Biochemist: Which surface does the binder cover? The target is a bacterial four-helix bundle protein, and its partner is a 76-residue minibinder.

The target sequence is: MMQAKFEDLEIYQLAERLSDLVWDIVIKWDSFSRNTVGKQYVEAVDSVGSNISEGYGRGSFPDRSRFAKISRGSLFETVHWTKKSQRRNLLTDKEFNDIFEIIDILLPKLSSYINYLDENSKKKKSK

The starting binder is: MYEPREGETPEEYRARVRAELESDLRRFRRKIAVWEEYIAEYDPDDPSDRFMIRGLSEAVGDLAEIQAELAALLRQ

In silico complex, binder last:
């Protein structure tokens, strides 16, 4: 019971680390950059974790898988804003590399989580 | 969404499931459009870009699943 919290999921912890990293970077940008690129970037990266936690609260494996897939889409959207931010000179090389170090770990793990949920959906386990 | 709620008529259930599927379709279409923009700049020698191509393929599959569910619902 206590071990079944979404906060214990590695993918959630990685998503939250990514969100915190992006926040710490974006908050330092000038007002224009924060209110344009920054707004989209933070929104996308925060959606990764929020959709993992939302799905975890659902009772059925198909619903949980649907939200995990939405989370993966938000992770790719985060990659979009990371690359765009780099092109616009809003990220240092270190910042870019630090962000991608997390993404490179999170993406395969999130895909494995989705596969796990889909396998359990075929067994029709719910409640 | 896969089970009727207490007091929900068959028509109300079908309408709710349809609305949820249509909402998911819009969500996935938006994300795929963003990914297709990335694909235009894809570097096959970058391992993270190869993961992105796989991710797009998976998202397109996810969209197709939702489309099939909606089509089946509408046909009965």
């Amino acid at each position: 019971m206590m071990q079944a919290k979404f906060e214990d999921l590695e993918i959630y912890q990685l998503a939250e680390r990514l969100s915190d990293l992006v926040w710490d970077i974006v908050i330092k940008w000038d007002s224009f950059s924060r209110n344009t690129v920054g707004k989209q970037y933070v929104e996308a990266v925060d959606s990764v974790g929020s959709n993992i936690s939302e799905g975890y609260g659902r009772g059925s494996f198909p619903d949980r898988s649907r939200f995990a897939k939405i989370s993966r889409g938000s992770l790719f959207e985060t990659v979009h804003w990371t690359k765009k931010s780099q092109r616009r000179n809003l990220l240092t090389d270190k910042e870019f590399n630090d962000i991608f170090e997390i993404i490179d770990i999170l993406l395969p793990k999130l895909s494995s989580y989705i596969n796990y949920l889909d396998e359990n959906s075929k067994k029709k386990k719910s409640k | 969404m896969y089970e009727p709620r207490e007091g929900e008529t068959p028509e109300e259930y079908r309408a709710r499931v349809r609305a949820e599927l249509e909402s998911d379709l819009r969500r996935f279409r938006r994300k795929i459009a963003v990914w297709e923009e990335y694909i235009a700049e894809y570097d096959p020698d970058d391992p993270s870009d190869r993961f992105m191509i796989r991710g797009l393929s998976e998202a397109v599959g996810d969209l197709a699943e939702i489309q099939a569910e909606l089509a089946a619902l509408l046909r009965q």

Structural biologist: It covers a mostly helical face. The target's Ile70, Gly73, Phe76, Val79 and Leu107 offer nonpolar surface, bordered by Arg66, Lys69, Arg72, Lys83 and Arg87, and two binder helices lie across it. All structures and outcomes here are computer predictions, not measurements. Each mutant is compared with the reference, meaning the best design so far.

Biochemist: What happens with tyrosine in place of the binder's Lys31, which lies against the target's Ile70, Gly73 and Ser74 and hydrogen-bonds to that serine?

Structural biologist: Computed binding hardly moves, so lysine stays. The tyrosine touches Gly73 and hydrogen-bonds to the Ile70 backbone, perhaps an even trade.

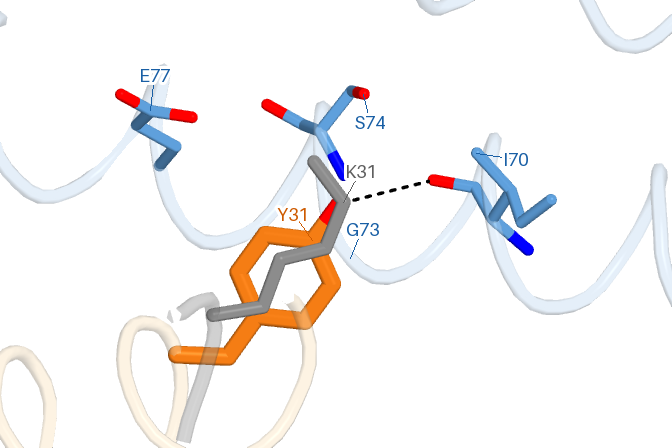
Tyrosine (orange) in place of Lys31 (gray), with target Ile70, Gly73, Ser74 and Glu77 in blue. Each close-up shows one of several predicted models, with close polar atoms joined by dashes; a bond that most other predictions lack is treated as absent in the text.

Biochemist: And tryptophan in place of Tyr38, with leucine in place of Phe51? The old rings meet target His80 and Leu107, respectively.

Structural biologist: The pair is predicted to strengthen binding greatly, and becomes the reference. Trp38 keeps the histidine contact, while Leu51 reaches target Phe76 and Val79 as well as Leu107. Leucine may fit that nonpolar patch better, though neither replacement is tested alone.

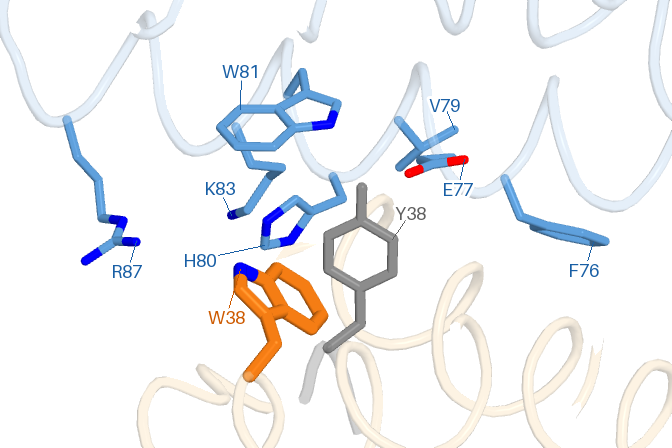
Tryptophan in place of Tyr38, with target residues including His80, Lys83 and Arg87.

Biochemist: What about leucine in place of Glu20 and tryptophan in place of Glu41? The first glutamate pairs with target Arg66, and the second grazes target Arg87.

Structural biologist: That is expected to hurt. Trp41 rests on Arg87 and adds a backbone hydrogen bond, but Leu20 finds no lasting partner. Removing acids beside arginines may cost more than the packing repays.

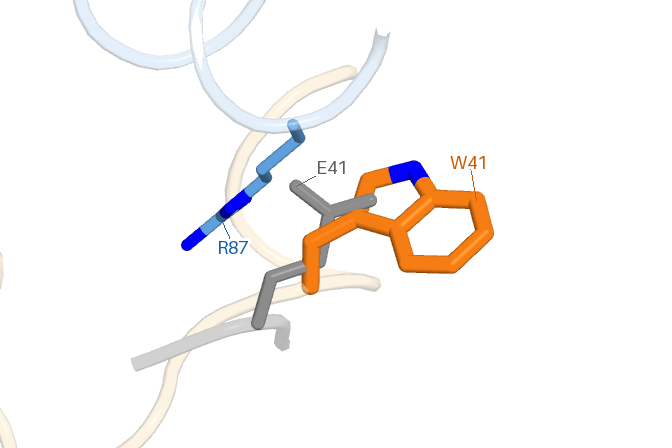
Tryptophan in place of Glu41, beside target Arg87.

Biochemist: Suppose we put glutamine in place of Met1, histidine in place of Lys31 and alanine in place of Glu58?

Structural biologist: In the reference, the first two only brush the target, while Glu58 forms a salt bridge with its Arg72. Computed binding goes down. His31 settles on target Ile70 and Gly73, but alanine cannot keep the bridge, and binder Trp38 loses target His80. Either loss could contribute.

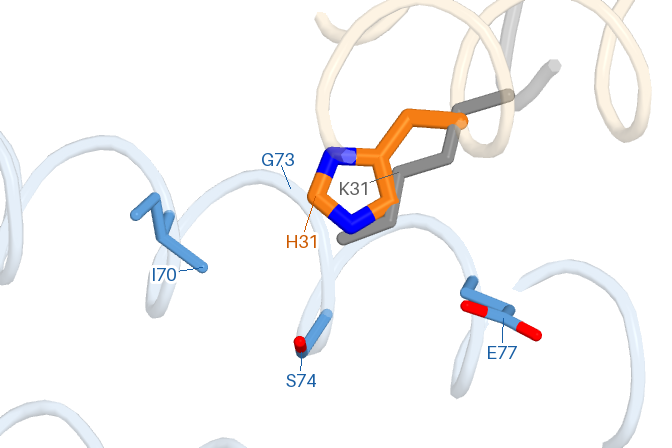
Histidine in place of Lys31, near target Ile70, Gly73 and Ser74.

Biochemist: The binder's loop residue Asp46 pairs with target Lys83. What does alanine in place of Asp46 do?

Structural biologist: It is predicted to be harmless, but is not adopted. The bridge disappears, which suggests it is dispensable in this setting.

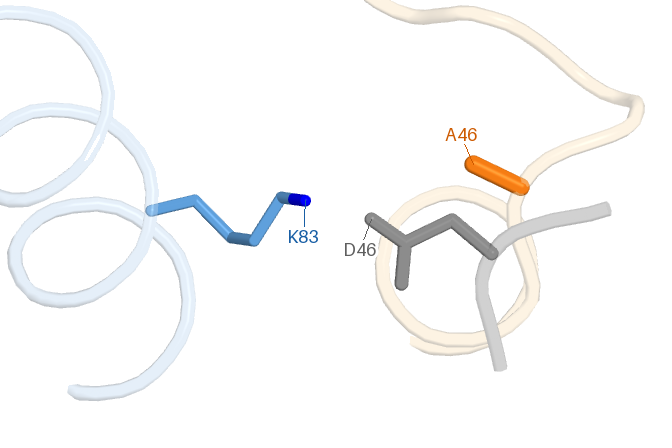
Alanine in place of Asp46, with target Lys83.

Biochemist: How about tyrosine in place of Val34, tryptophan in place of Asp46 and valine in place of Gly55? Asp46 has that bridge, Val34 has no consistent partner, and Gly55 skims target Phe76.

Structural biologist: This mutant is predicted to destabilize the complex severely. The binder cannot be placed reliably, so crowding by three larger side chains is only a guess.

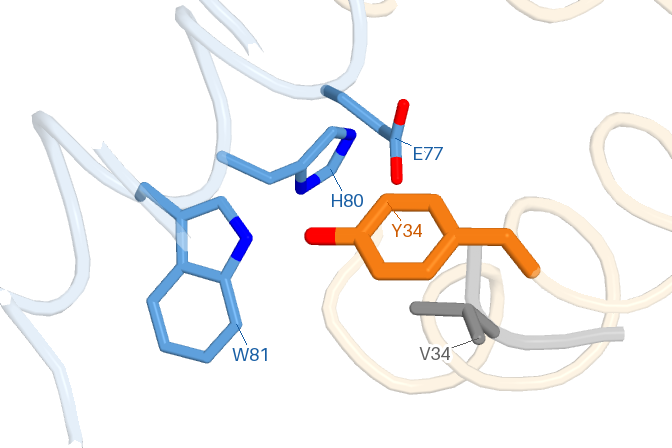
Tyrosine in place of Val34, with target Glu77, His80 and Trp81.

Biochemist: And serine in place of Trp38, which lies on target His80, with phenylalanine in place of Gly55, near target Phe76?

Structural biologist: Computed binding goes down sharply. Ser38 still touches His80, and Phe55 reaches target Phe76 and Leu107, but binder Leu51 loses Phe76. The new ring may displace the leucine, while serine offers much less surface than tryptophan.

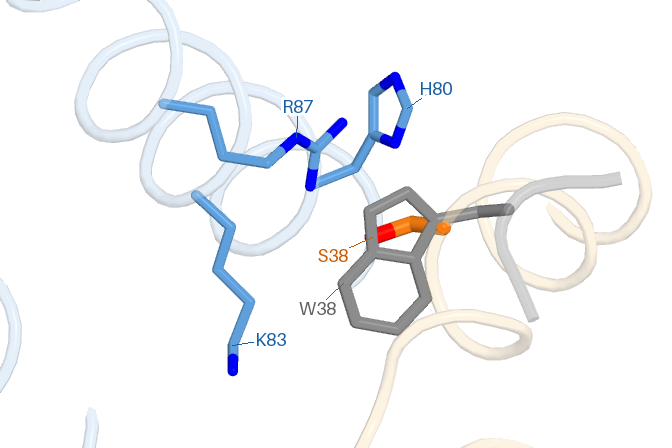
Serine in place of Trp38, with target His80, Lys83 and Arg87.

Biochemist: Take phenylalanine in place of Lys31, tyrosine in place of Trp35 and glutamine in place of Asp46. What changes?

Structural biologist: Beforehand, Lys31 makes only glancing contact, Trp35 covers target Gly73, Phe76 and Glu77, and Asp46 bridges to target Lys83. The set is expected to help, and all three carry forward. Phe31 lies over target Ile70, Gly73 and Ser74, Tyr35 keeps Phe76, and Gln46 gives up the bridge. Binder Glu37 also pairs with target Lys84. Glycine plausibly leaves room for a flat ring, but tyrosine at 31 made no difference earlier, and the credit cannot be divided.

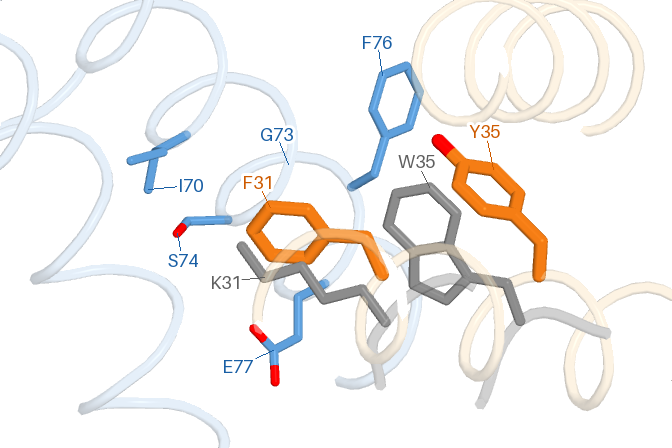
Phenylalanine in place of Lys31 and tyrosine in place of Trp35, with target Ile70, Gly73 and Phe76.

Biochemist: What of lysine in place of that Phe31, plus leucine in place of Phe28, which sits against target Lys69 and Ile70?

Structural biologist: They are predicted to weaken binding greatly, and no trustworthy arrangement emerges. Earlier references tolerate Lys31, so I suspect the loss of Phe28, or of both rings together.

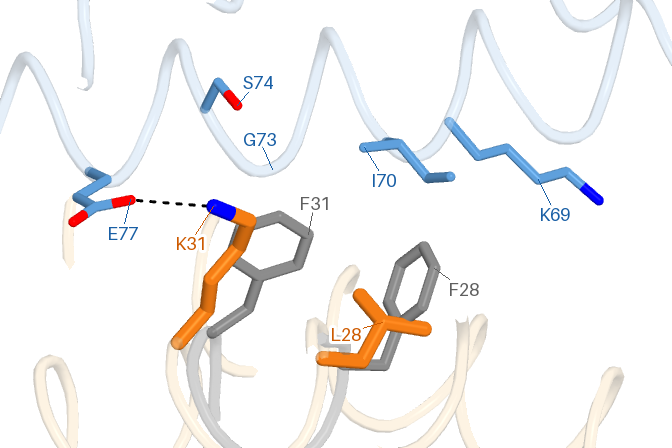
Lysine in place of Phe31 and leucine in place of Phe28, with target Lys69, Ile70 and Gly73.

Biochemist: On the binder's second helix, what about aspartate in place of Glu58, leucine in place of Asp62 and glutamate in place of Ile66?

Structural biologist: Both original acids pair with target Arg72, and Ile66 leans on target Arg66. The combination is predicted to be very harmful. Without a dependable structure, contacts cannot explain why.

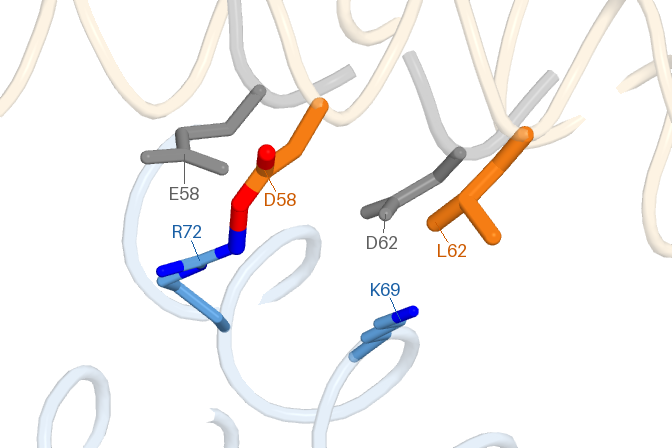
Leucine in place of Asp62 and aspartate in place of Glu58, with target Lys69 and Arg72.

Biochemist: And aspartate in place of Glu58 alone, next to that same Arg72?

Structural biologist: Computed binding is about level, and the reference stands. The shorter acid still makes the bridge, which points toward the replacements at 62 or 66 in the previous mutant.

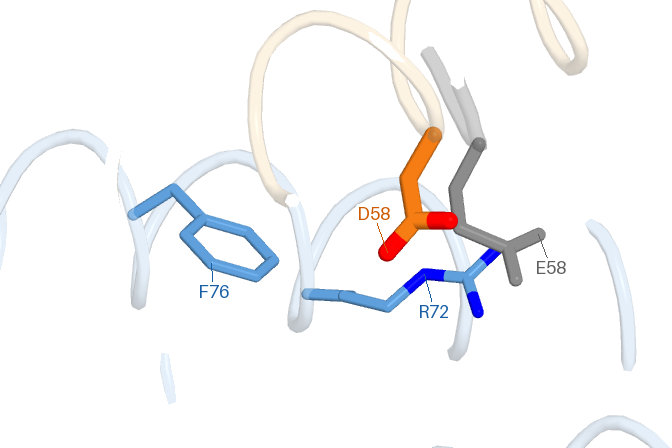
Aspartate in place of Glu58, with target Arg72 and Phe76.

Biochemist: What about phenylalanine in place of Glu58, giving the arginine an uncharged neighbor?

Structural biologist: It is predicted to stabilize the complex, and joins the reference. The ring contacts both Arg72 and Phe76 on the target. Aromatic faces can lie against arginine and other rings, and that packing apparently outweighs the salt bridge.

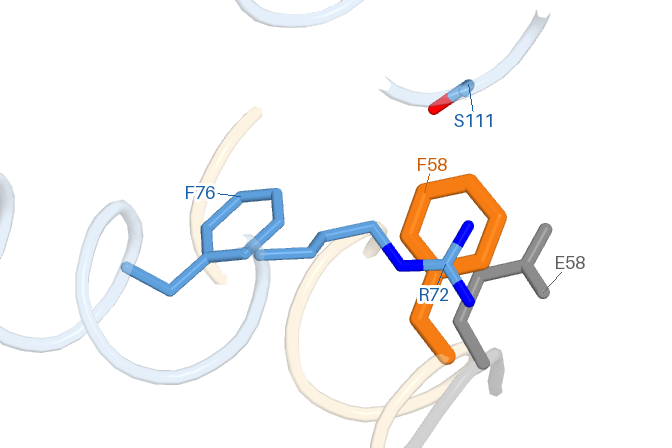
Phenylalanine in place of Glu58, with target Arg72, Phe76 and Ser111.

Biochemist: How do aspartate in place of Tyr2 and glutamine in place of Ile66 fare? The tyrosine touches target Pro62 and Asp63, and the isoleucine target Arg66.

Structural biologist: They are expected to hurt badly. Asp2 gains a bridge to target Arg58 but sits close to the negative Asp63, while Gln66 still meets Arg66. Charge repulsion and lost nonpolar surface are both plausible causes.

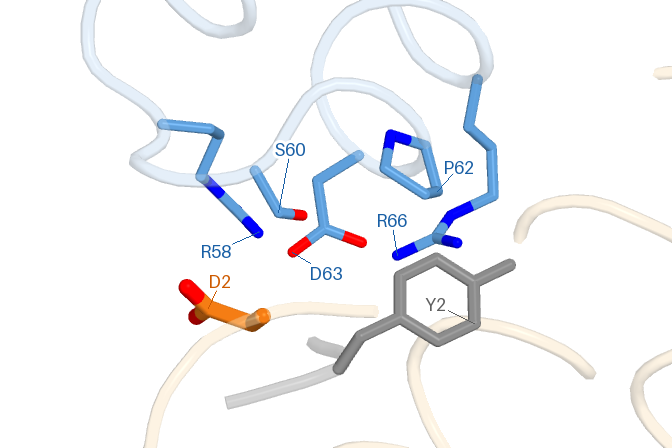
Aspartate in place of Tyr2, with target Arg58, Pro62 and Asp63.

Biochemist: And phenylalanine in place of Arg27, which rests on target Ile70, with leucine in place of Glu41, now paired with target Arg87?

Structural biologist: Computed binding goes down. Phe27 spreads over target Ile70, Gly73 and Glu77, but Leu41 scarcely reaches Arg87. The missing bridge may matter, although Glu41 is never replaced alone.

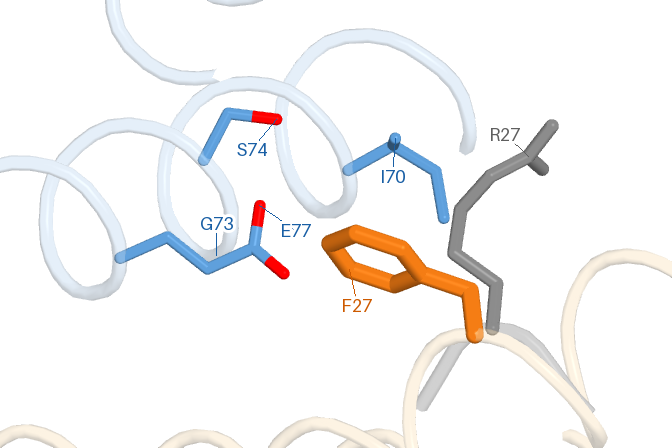
Phenylalanine in place of Arg27, with target Ile70, Gly73 and Glu77.

Biochemist: Consider tyrosine in place of Asp49, tryptophan in place of Phe58 and alanine in place of Asp62.

Structural biologist: Asp49 bridges to target Lys83, Asp62 to target Arg72, and Phe58 touches that arginine and target Phe76. The mutant is predicted to weaken binding drastically. Its position on the target is uncertain, so I can only suspect the removal of two salt bridges, or the bulkier ring.

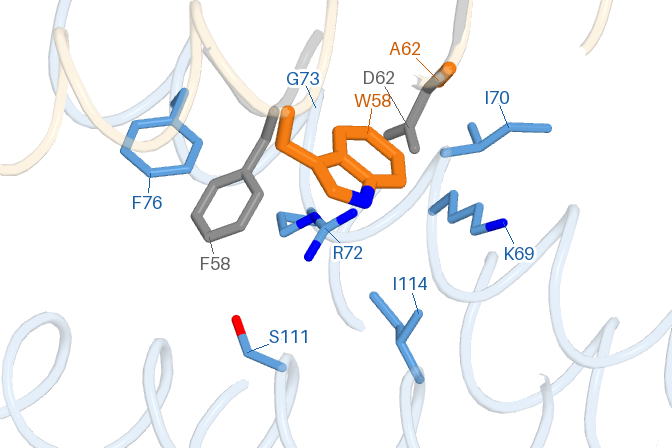
Tryptophan in place of Phe58 and alanine in place of Asp62, overlaid on the reference pose, with target Lys69, Arg72 and Phe76.

Biochemist: What about phenylalanine in place of Tyr2, threonine in place of Ser23 and arginine in place of Phe28?

Structural biologist: Tyr2 lies by target Pro62 and Asp63, Phe28 covers target Lys69 and Ile70, and Ser23 has no regular partner. Computed binding goes far down. Phe2 shifts to target Arg66, Thr23 stays unengaged, and Arg28 keeps only Ile70. A positive charge probably sits poorly near Lys69, and both mutants lacking Phe28 fare badly.

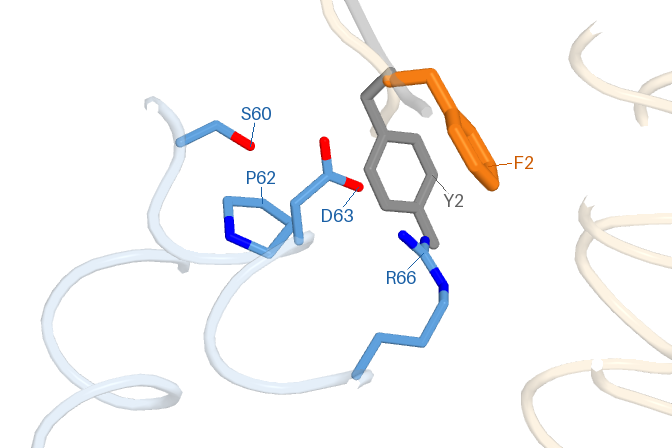
Phenylalanine in place of Tyr2, with target Pro62, Asp63 and Arg66.

Biochemist: And aspartate in place of Glu37, the partner of target Lys84?

Structural biologist: That is predicted to be neutral, so glutamate remains. Aspartate holds the bridge and also touches target His80, so either length seems to serve.

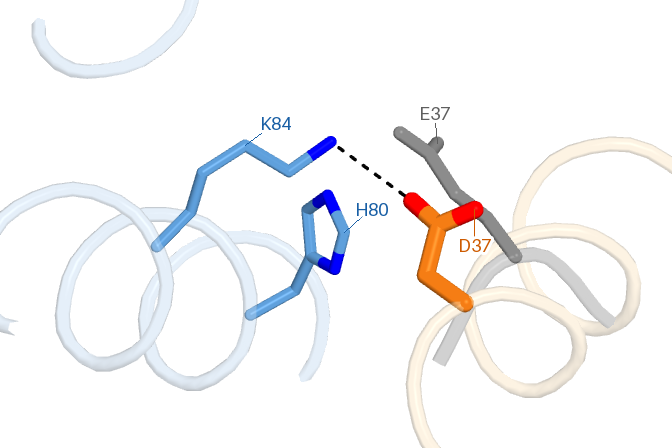
Aspartate in place of Glu37, with target His80 and Lys84.

Biochemist: What follows from aspartate in place of Glu3, proline in place of Arg30 and histidine in place of Asp49? Glu3 brushes target Gly59 and Ser60, and the others pair with target Glu77 and Lys83, respectively.

Structural biologist: Together they are predicted to destabilize the complex greatly. Both bridges vanish, and Asp3 approaches the like-charged target Asp63. Proline may also distort the binder's first helix.

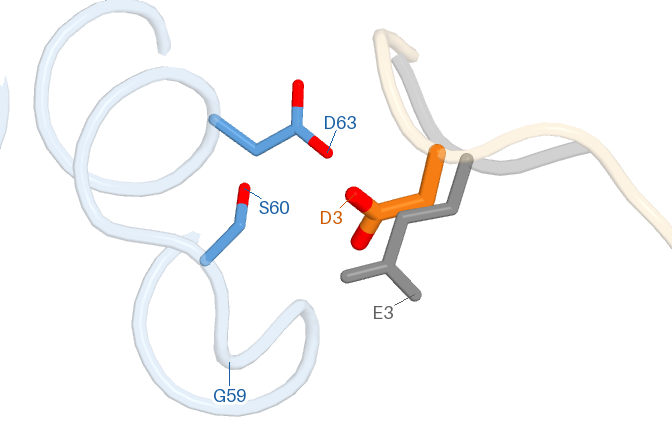
Aspartate in place of Glu3, with target Gly59, Ser60 and Asp63.

Biochemist: And lysine in place of Glu36, with aspartate in place of Gln46? Neither old residue has a persistent target contact.

Structural biologist: The pair is predicted to be helpful, and is kept. Asp46 regains target Lys83, binder Tyr35 hydrogen-bonds to the target's Gly73 backbone, and binder Trp38 reaches target Lys84. The bridge may contribute, but losing it to alanine was harmless earlier. Lys36 has no stable contact, so any effect from it is probably indirect.

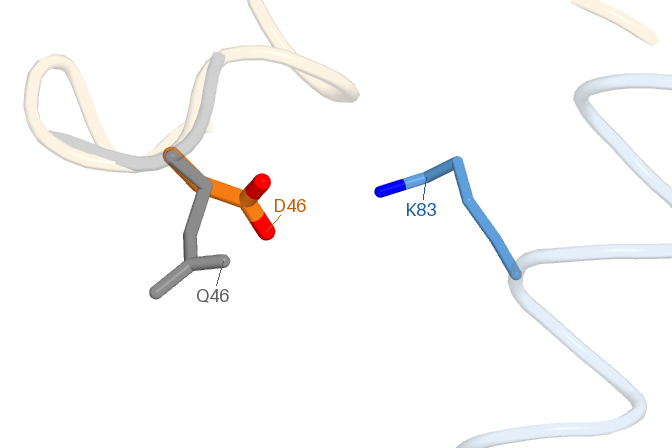
Aspartate in place of Gln46, with target Lys83.

Biochemist: Which design comes out best overall?

Structural biologist: That one, with predicted binding far stronger than at the start. It carries Phe31, Tyr35, Lys36, Trp38, Leu51 and Phe58, with the original Asp46 restored.

Its sequence is: MYEPREGETPEEYRARVRAELESDLRRFRRFIAVYKEWIAEYDPDDPSDRLMIRGLSFAVGDLAEIQAELAALLRQ

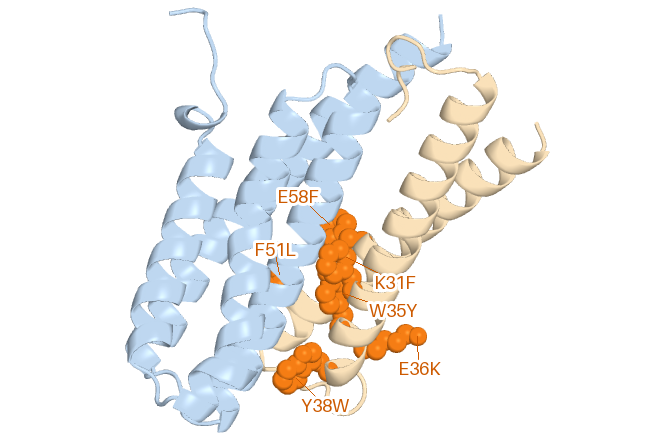
The final complex, with the target pale blue, the binder pale orange and side chains that differ from the start as orange spheres.

Biochemist: So what does this target want from a binder?

Structural biologist: The predictions favor a nonpolar, largely aromatic center edged with acids. On the binder's first helix, Phe28 covers target Lys69 and Ile70, Phe31 and Tyr35 lie over target Gly73, and Trp38 meets target His80. On the second, Leu51 and Phe58 flank target Phe76. Only Phe58 shows its benefit as a lone replacement.

Around that center, binder Asp24 and Glu69 pair with target Arg66, Glu65 with target Lys69, Asp62 with target Arg72, Asp46 and Asp49 with target Lys83, Glu37 with target Lys84, and Glu41 with target Arg87. Binder Arg30 supplies a positive charge for target Glu77.

The warnings come from combined replacements, so they are less certain. The predictions favor keeping the binder's Tyr2, Phe28, Trp38, Ile66 and acids at 41, 49 and 62, and avoiding bulk at its Gly55, proline within its first helix, and negative charge close to target Asp63.